Substitutions in an antibody Fv against Mycoplasma ribosomal protein bS20

The target, small ribosomal subunit protein bS20: MPNILSNAKSLKKDKARRLVRIAAKKNLKRVIDKSLESKDISLVYKTLDSQLSRGIIKKNKCNRLKARYASRINGLK

The starting Fv: VH: EVQLVESGPGLVQPSQSLSITCTVSGFSLTKHDIHWVRQSPGKGLEWLGVIFFIGSTSYNAAFISRLSITKDNSKSQVFFKMNSLQPNDTAVYYCDREGGPDSDFDYWGQGTLVTVSA VL: DVLMTQSPLSLPVSLGDQASISCRSSQTDEDFDGLNYLEWYLQKPGQSPKLLIYKNSIRAYGVPDRFSGSGSGTDFTLKISRVEAEDLGVYYCFQESTDQDTFGGGTKLEIK

Modelled complex:
């Protein structure tokens, strides 16, 4: 039953990846909310850079989110 | 007065690289994002990428492997480089300022025609 | 990747007619910050594109009230209640996504 074992391993890997993404998303939301209140972007940048280096997000998304929240904190847009 | 001026080579041979300089005035590159858009008869407007005021970039997925956008804030210049040009890259290339609050692309450069020939 | 599909590609009208232009986005935002606002641009012959509508439905400065934007999610519509000669040109929708920005393919509004 090689297909059964292969499917179970693939499902386990997919579940693990989803849990990592969910936790990262919740952590990022908490950091963003705190940074908007304190008007300090530095922890948002650190959190996004960590997610990029861990392969959770890609470079385009990382860069765009940094700019979005920097703009909101600085009132430039 | 806000102004953006593109300076490019006009003609490019196939497989060569394209370099365009966008020189801006009337605003600071540390406070505004600069977008790159091209327009061709076959495809209309195509968004290529952006360099954000903080210095980071985002690229259209179709171009990310061959496109690089950089800037020099002190010179008020944005640099666009695209590798491996082919004839279907012939277009007018624009640099555009993202506008004020709740608006996009309110200031466009005049555009520079880039022709790729054999 | 985000795909923006406009229809129709060409829209012939008589002056005074109502015109309706559709834009469909392939983007379904899976992020907590899923504000993927749609914008509409008009490019008149020989001119740079100009912003008409932002945030799906808000008219830009100086845009007449005969222009209205509507829609949400993946389906958006631009309506012109009474087409005038100055409204002729190519209309583009534009959307920022979490990865990149994307223009639609354009809709040419022209006289029958």
């Amino acid at each position: 039953m090689p297909n059964i074992l292969s499917n179970a391993k693939s499902l386990k890997k997919d579940k693990a990846r989803r849990l990592v993404r969910i936790a990262a998303k919740k952590n990022l939301k908490r950091v963003i909310d705190k940074s908007l209140e304190s008007k300090d972007i530095s922890l948002v940048y650190k959190t996004l850079d960590s997610q990029l280096s861990r392969g959770i997000i890609k470079k385009n998304k990382c860069n765009r989110l940094k700019a979005r929240y920097a703009s909101r904190i600085n009132g430039l847009k | 007065e806000v102004q953006l001026v593109e300076s490019g080579p006009g003609l490019v041979q196939p497989s060569q690289s394209l370099s365009i300089t966008c020189t801006v005035s009337g605003f600071s590159l540390t406070k505004h994002d600069i977008h790159w858009v091209r327009q061709s008869p076959g495809k209309g407007l195509e968004w290529l990428g952006v360099i954000f005021f903080i210095g980071s970039t985002s690229y259209n997925a179709a171009f990310i492997s061959r496109l690089s956008i950089t800037k020099d804030n002190s010179k008020s210049q944005v640099f666009f480089k695209m590798n491996s040009l082919q004839p279907n890259d012939t277009a007018v290339y624009y640099c555009d300022r993202e506008g004020g609050p709740d608006s996009d692309f309110d200031y466009w450069g005049q555009g520079t025609l880039v022709t790729v020939s054999a | 990747d985000v795909l923006m599909t406009q229809s129709p590609l060409s829209l012939p009208v008589s002056l005074g007619d109502q015109a309706s232009i559709s834009c469909r986005s392939s983007q379904t935002d899976e992020d907590f910050d899923g504000l993927n606002y749609l914008e509409w641009y008009l490019q008149k012959p020989g001119q740079s594109p100009k912003l008409l509508i932002y945030k799906n439905s808000i008219r830009a400065y100086g845009v007449p009230d005969r222009f209205s934007g509507s829609g949400s999610g993946t389906d958006f519509t631009l309506k012109i209640s009474r087409v005038e000669a100055e409204d002729l040109g190519v209309y583009y929708c534009f959307q920022e996504s979490t990865d990149q920005d994307t223009f639609g393919g354009g809709t040419k509004l022209e006289i029958k």

Binder residues are marked HC (heavy chain) or LC (light chain) and numbered sequentially along each chain; unmarked residues are the target's. The site is largely helical and rich in lysine and arginine. Initially, CDR-H2 lies along N60 to S71, CDR-H1 and CDR-H3 reach K77, CDR-L3 meets R64, and CDR-L1 spans K25 to I32, R68 and Y69. None of these binders has been made or assayed, so every structure and outcome is a prediction.

1. Can D to E at HC position 33 be regarded as beneficial for binding? No, it is predicted to be detrimental. HC D33, in CDR-H1, forms a salt bridge with K77, while the variant cannot be placed reliably on the target. Glutamate keeps the charge, so its extra length may be the difficulty.

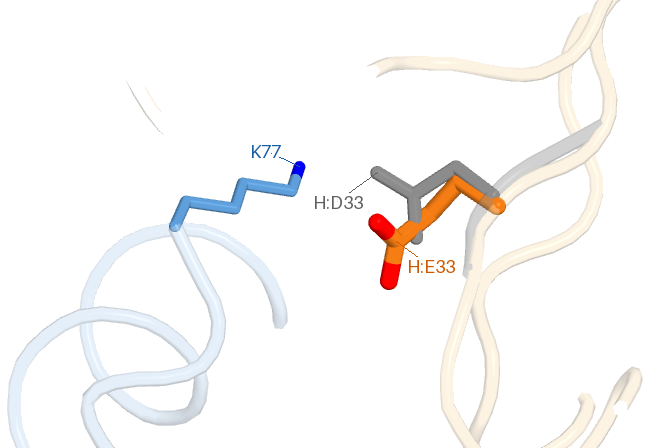
D to E at HC position 33 near K77, overlaid on the earlier pose, with the old side chain gray, the new orange and target residues blue. These views use one predicted model apiece and draw its polar contacts as dashes; the discussion ignores those that don't recur across predictions.

2. Do F to K at HC position 52, I to L at 54 and S to R at 58 leave binding better or worse? Worse, by prediction. In CDR-H2, HC F52 rests against N63, R64 and A67, HC I54 against K66 and A67, and HC S58 hydrogen bonds to R64. The new pose is uncertain, but added positive charge plausibly suits this basic surface poorly.

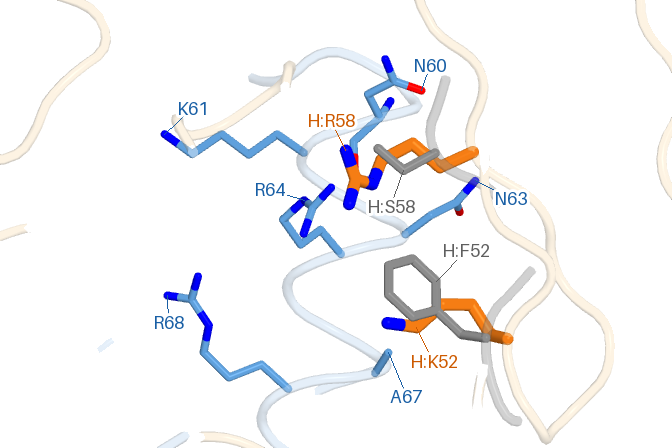
HC K52 and HC R58 overlaid on the earlier pose, near N63, R64 and A67.

3. Can I order S to Q at LC position 97 without worrying about losing binding? No, predicted binding drops. LC S97, in CDR-L3, only grazes R64 and R68, and the glutamine variant has no dependable pose. Such faint contacts do not explain the loss.

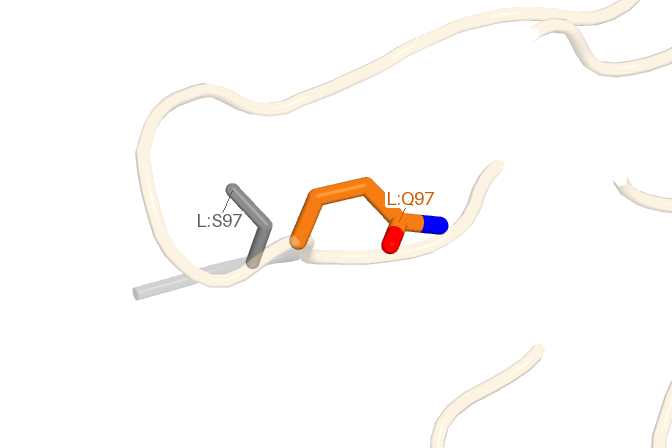
S to Q at LC position 97, overlaid on the earlier pose.

4. True or false: S to T at HC position 58, E to Y at LC position 96 and D to N at LC position 99 would boost affinity. False; computed affinity falls. LC E96 forms salt bridges with R64 and R68, and LC D99 skirts N60, K61 and R64. The new contacts are unresolved. Removing acids beside arginines may hurt, though the threonine could also contribute.

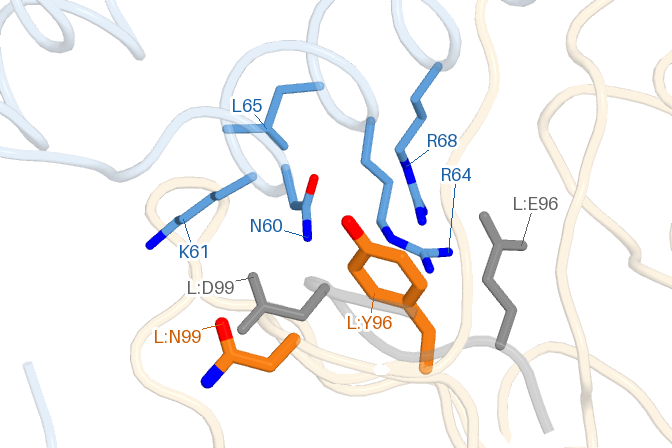
LC Y96 and LC N99 with N60, K61, R64 and R68.

5. Is S to E at HC position 58 beneficial? No, it is modelled as detrimental. An acid might seem a natural replacement for serine's hydrogen bond to R64, yet no credible pose emerges. Perhaps there is too little room.

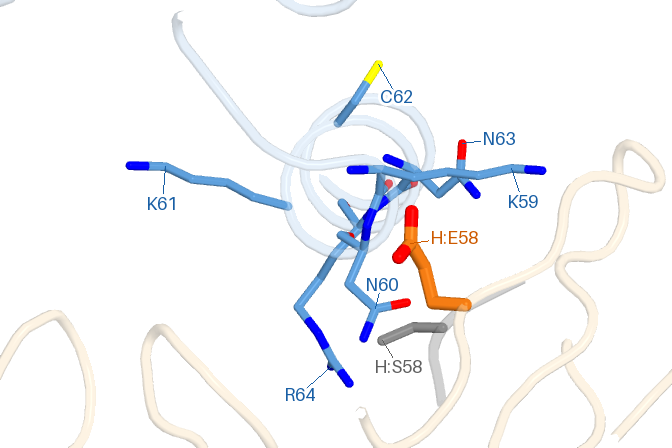
S to E at HC position 58, overlaid on the earlier pose near N60, N63 and R64.

6. Tell me whether T to G at LC position 98 leaves binding better or worse. It is expected to be worse. LC T98 lightly brushes N60, K61 and R64, and the variant's placement is unclear. Glycine may make CDR-L3 too flexible.

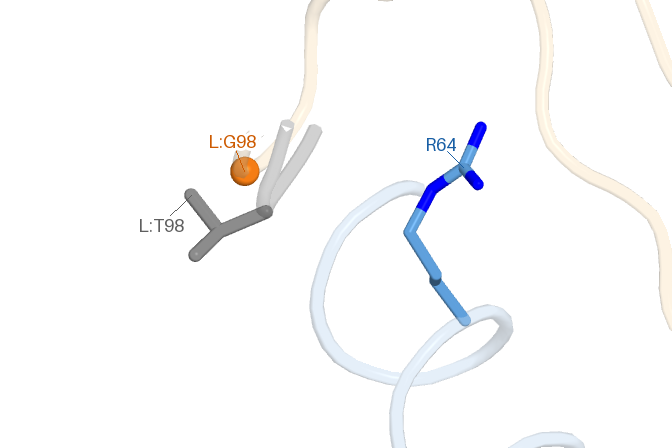
T to G at LC position 98, overlaid on the earlier pose beside R64.

7. Can I safely order I to V at HC position 54, T to H at HC position 57 and D to Q at LC position 31? No, predicted binding declines. Valine shortens the side chain lying against K66 and A67, and glutamine removes an acid near K25 and K61. HC T57 bonds to N63 through its backbone, which histidine could in principle preserve. With no trustworthy pose, the cause stays open.

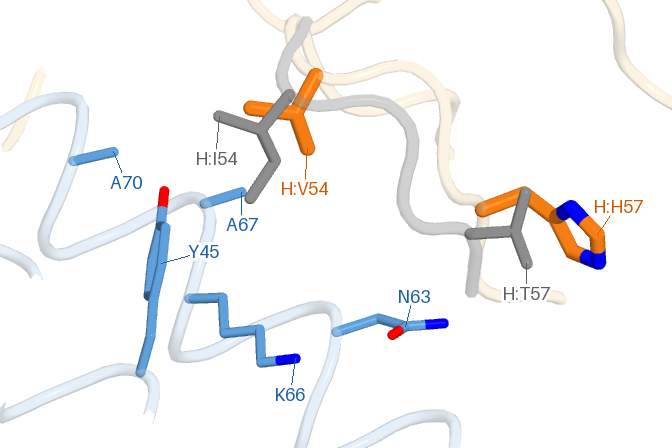
HC V54 and HC H57 with N63, K66 and A67.

8. True or false: S to D at HC position 58 would raise affinity. False; modelled affinity goes down. Like glutamate, the shorter aspartate yields no reliable pose in place of serine's bond to R64. Complementary charge alone seems insufficient here.

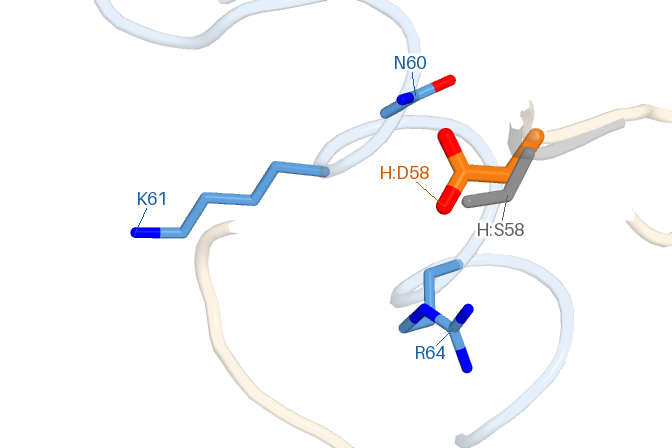
S to D at HC position 58, overlaid on the earlier pose near N60, K61 and R64.

9. Do F to L at HC position 52, I to P at 54 and S to A at 58 help engage the target? No, together they are predicted to hinder it. Leucine removes the ring against N63, R64 and A67, proline constrains the backbone beside K66, and alanine drops the hydroxyl that bonds to R64. The pose is unsettled, and their effects cannot be separated.

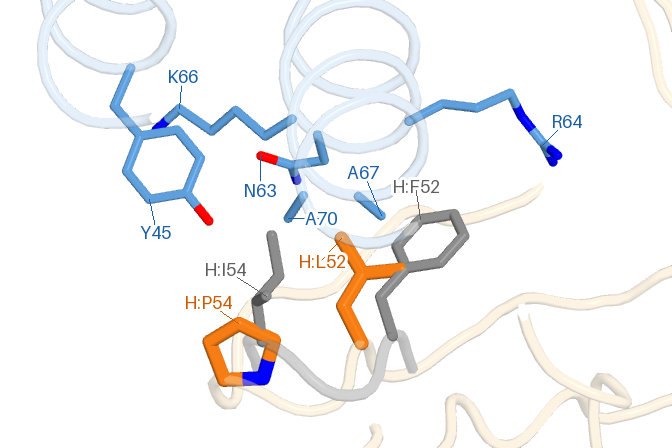
HC L52 and HC P54 overlaid on the earlier pose, near N63, R64, K66 and A67.

10. Tell me whether Q to P at LC position 100 leaves the Fv holding the target more or less tightly than the best design so far. Less tightly, as computed. LC Q100 hardly reaches R64, and the variant's contacts are undetermined. Proline might distort CDR-L3, where neighboring LC D101 forms a salt bridge with R64.

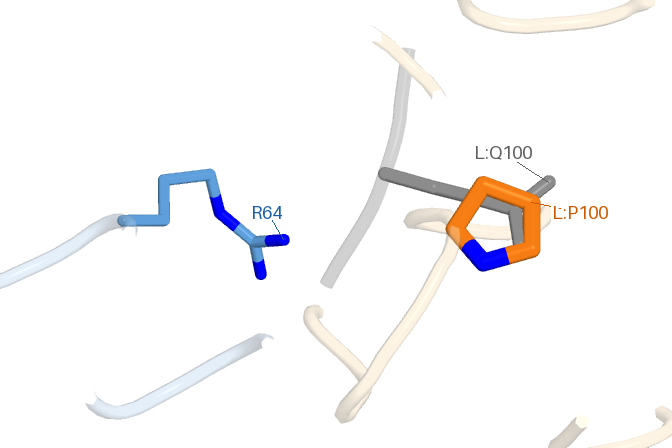
Q to P at LC position 100, with R64.

11. Can I order S to G at LC position 97 without risking binding? No, binding is expected to drop. Serine's marginal contact with R64 and R68 gives way to an uncertain pose. Both larger and smaller residues lose, so serine may support the loop's shape.

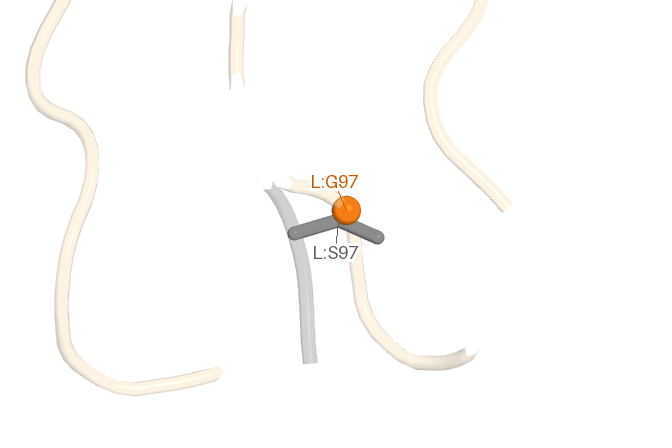
S to G at LC position 97, overlaid on the earlier pose.

12. True or false: F to Y at HC position 52, E to N at LC position 96 and D to Y at LC position 99 would boost affinity. False; predicted affinity decreases. HC position 52 stays aromatic, but the same CDR-L3 acids near R64 disappear as in design 4. Lost charge is a possible cause, with no firm pose to confirm it.

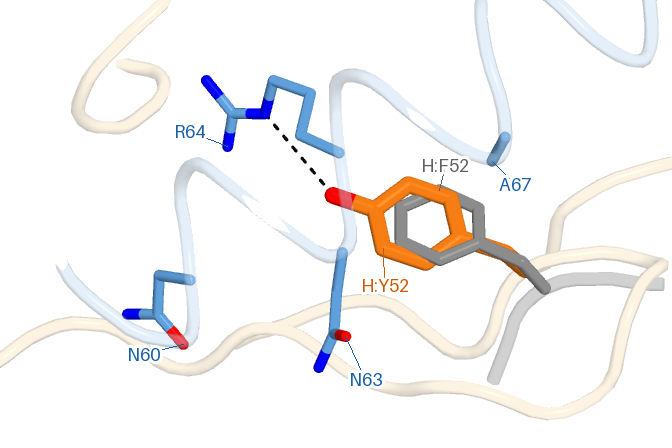
F to Y at HC position 52, with N63, R64 and A67.

13. Are F to H at HC position 52, S to H at HC position 58 and D to N at LC position 33 beneficial? No, they are computed to be detrimental. LC D33 makes a salt bridge with R68, which neutral asparagine cannot, and a hydrogen bond to Y69. The histidines also alter the surface facing R64. No clear pose distinguishes these effects.

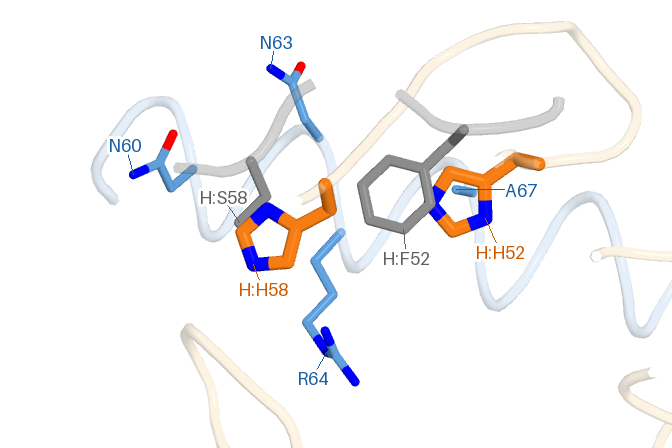
HC H52 and HC H58 with N60, N63, R64 and A67.

14. Do S to A at HC position 58, G to S at HC position 100 and F to V at LC position 32 leave binding better or worse? Far better, by prediction, and this becomes the best design so far. HC position 58 trades its bond to R64 for packing against N60. LC V32 touches L28 and Y69, where phenylalanine covered K25, L28, K29 and I32. HC position 100 makes no stable contact before or after. Elsewhere, HC F53 gains A67, LC D33 adds a salt bridge with R72, and the LC D99 backbone bonds to N60, while LC E96 loses its bridge to R68. Smaller side chains may let the loops settle differently, but no substitution earns individual credit.

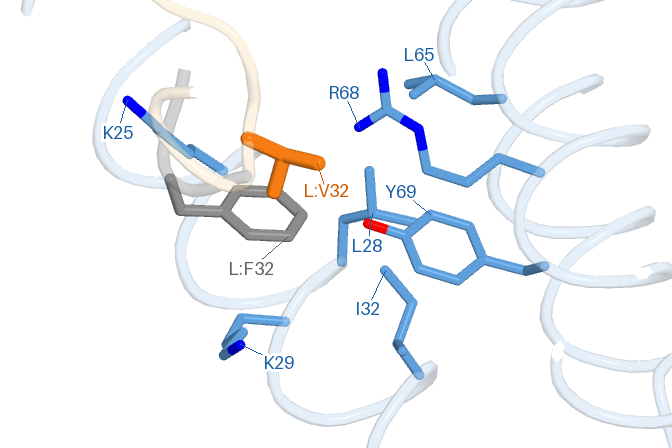
F to V at LC position 32, with K25, L28, K29, I32 and Y69.

15. Can I order S to H at LC position 97 without losing binding? No, predicted binding falls far below design 14. There, the LC S97 backbone hydrogen bonds to R64; with histidine, the pose becomes unreliable. This again suggests that serine supports the loop's conformation.

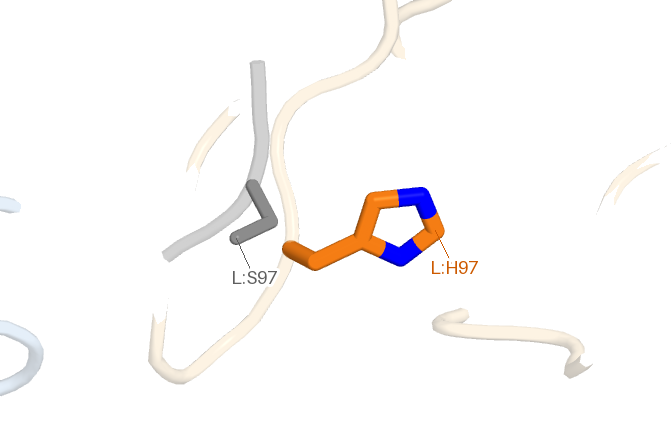
S to H at LC position 97.

16. True or false: F to Y at HC position 52, F to H at HC position 53 and E to L at LC position 30 would boost affinity. False; modelled affinity drops. HC Y52 keeps its packing and adds a hydrogen bond to R64. HC H53 keeps A67 and bonds to S71, but no longer packs against S71 or A70. LC position 30 loses its charge near K25. LC E96 regains its salt bridge with R68 as LC D33 loses its own, and HC S56 loses a bond to the N63 backbone. The new polar contacts apparently do not repay the losses.

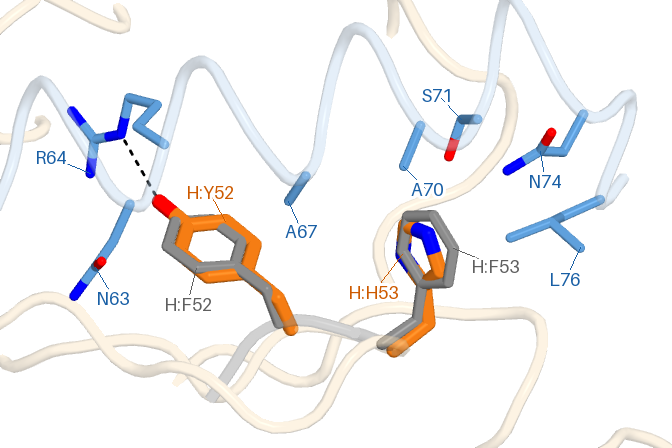
HC Y52 and HC H53 with R64, A67, A70 and S71.

17. Can D to Y at HC position 104 be regarded as beneficial? Yes, it is predicted to help, and added to design 14 it gives the best design so far. Neither residue steadily touches the target. However, HC K31 and HC F53 gain packing against L76, and HC E98 gains a salt bridge with K77. The effect seems indirect, perhaps through reshaping CDR-H3.

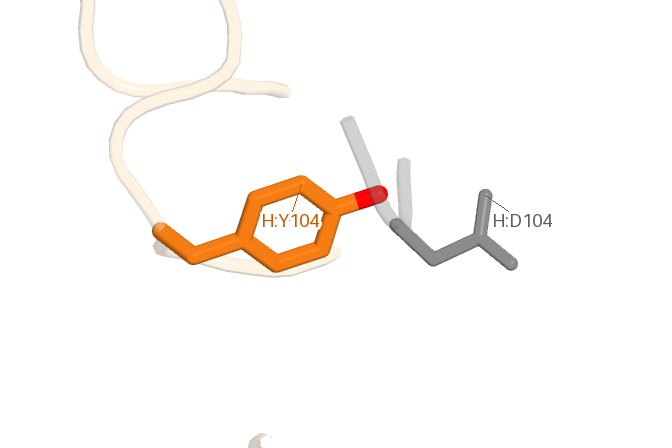
D to Y at HC position 104, with the old binder overlaid on the new pose.

18. Do D to N at HC position 33, P to E at HC position 101 and S to H at LC position 97 leave binding better or worse? Far worse than design 17, by prediction. The HC positions lose faint contacts with K77, and LC position 97 loses its backbone bond to R64. HC S100 releases L76 and K77, and HC S103 releases K77, although LC E96 regains its bridge to R68. The histidine, costly alone in design 15, may explain part of the decline.

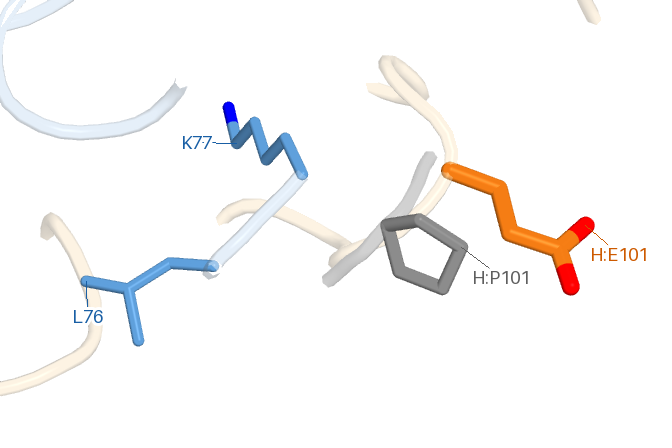
P to E at HC position 101, with L76 and K77.

The best overall is design 17, carrying HC A58, HC S100, HC Y104 and LC V32. Its predicted binding is far better than the start's, with moderate confidence in the interface.

Its sequence: VH: EVQLVESGPGLVQPSQSLSITCTVSGFSLTKHDIHWVRQSPGKGLEWLGVIFFIGSTAYNAAFISRLSITKDNSKSQVFFKMNSLQPNDTAVYYCDREGSPDSYFDYWGQGTLVTVSA VL: DVLMTQSPLSLPVSLGDQASISCRSSQTDEDVDGLNYLEWYLQKPGQSPKLLIYKNSIRAYGVPDRFSGSGSGTDFTLKISRVEAEDLGVYYCFQESTDQDTFGGGTKLEIK

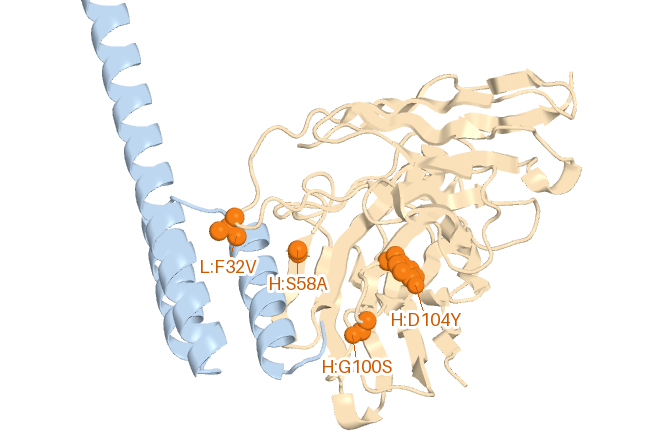
The final complex, with the target pale blue, the binder pale orange and side chains that differ from the start as orange spheres.

The predictions favor a hydrophobic CDR-H2 surrounded by well-placed acids. HC F52, HC F53 and HC I54 cover the helix from N63 to S71 and reach L76. LC E30 pairs with K25, LC D31 with R68, LC D33 with R68 and R72, LC D101 with R64, and HC E98 with K77. Backbone hydrogen bonds from HC T57, HC Y59 and LC positions 97 to 99 hold N60, N63 and R64, while HC S100 and HC S103 bond to the target's tail. Small side chains at HC position 58 and LC position 32 are favored with HC S100, though only as a set, and tyrosine is favored at HC position 104.

The predictions argue against acids at HC position 58, glutamate at HC position 33, replacing LC S97, and glycine at LC position 98 or proline at LC position 100. Replacing the CDR-H2 hydrophobes or neutralizing LC acids also looks unfavorable, although that evidence comes only from combined substitutions.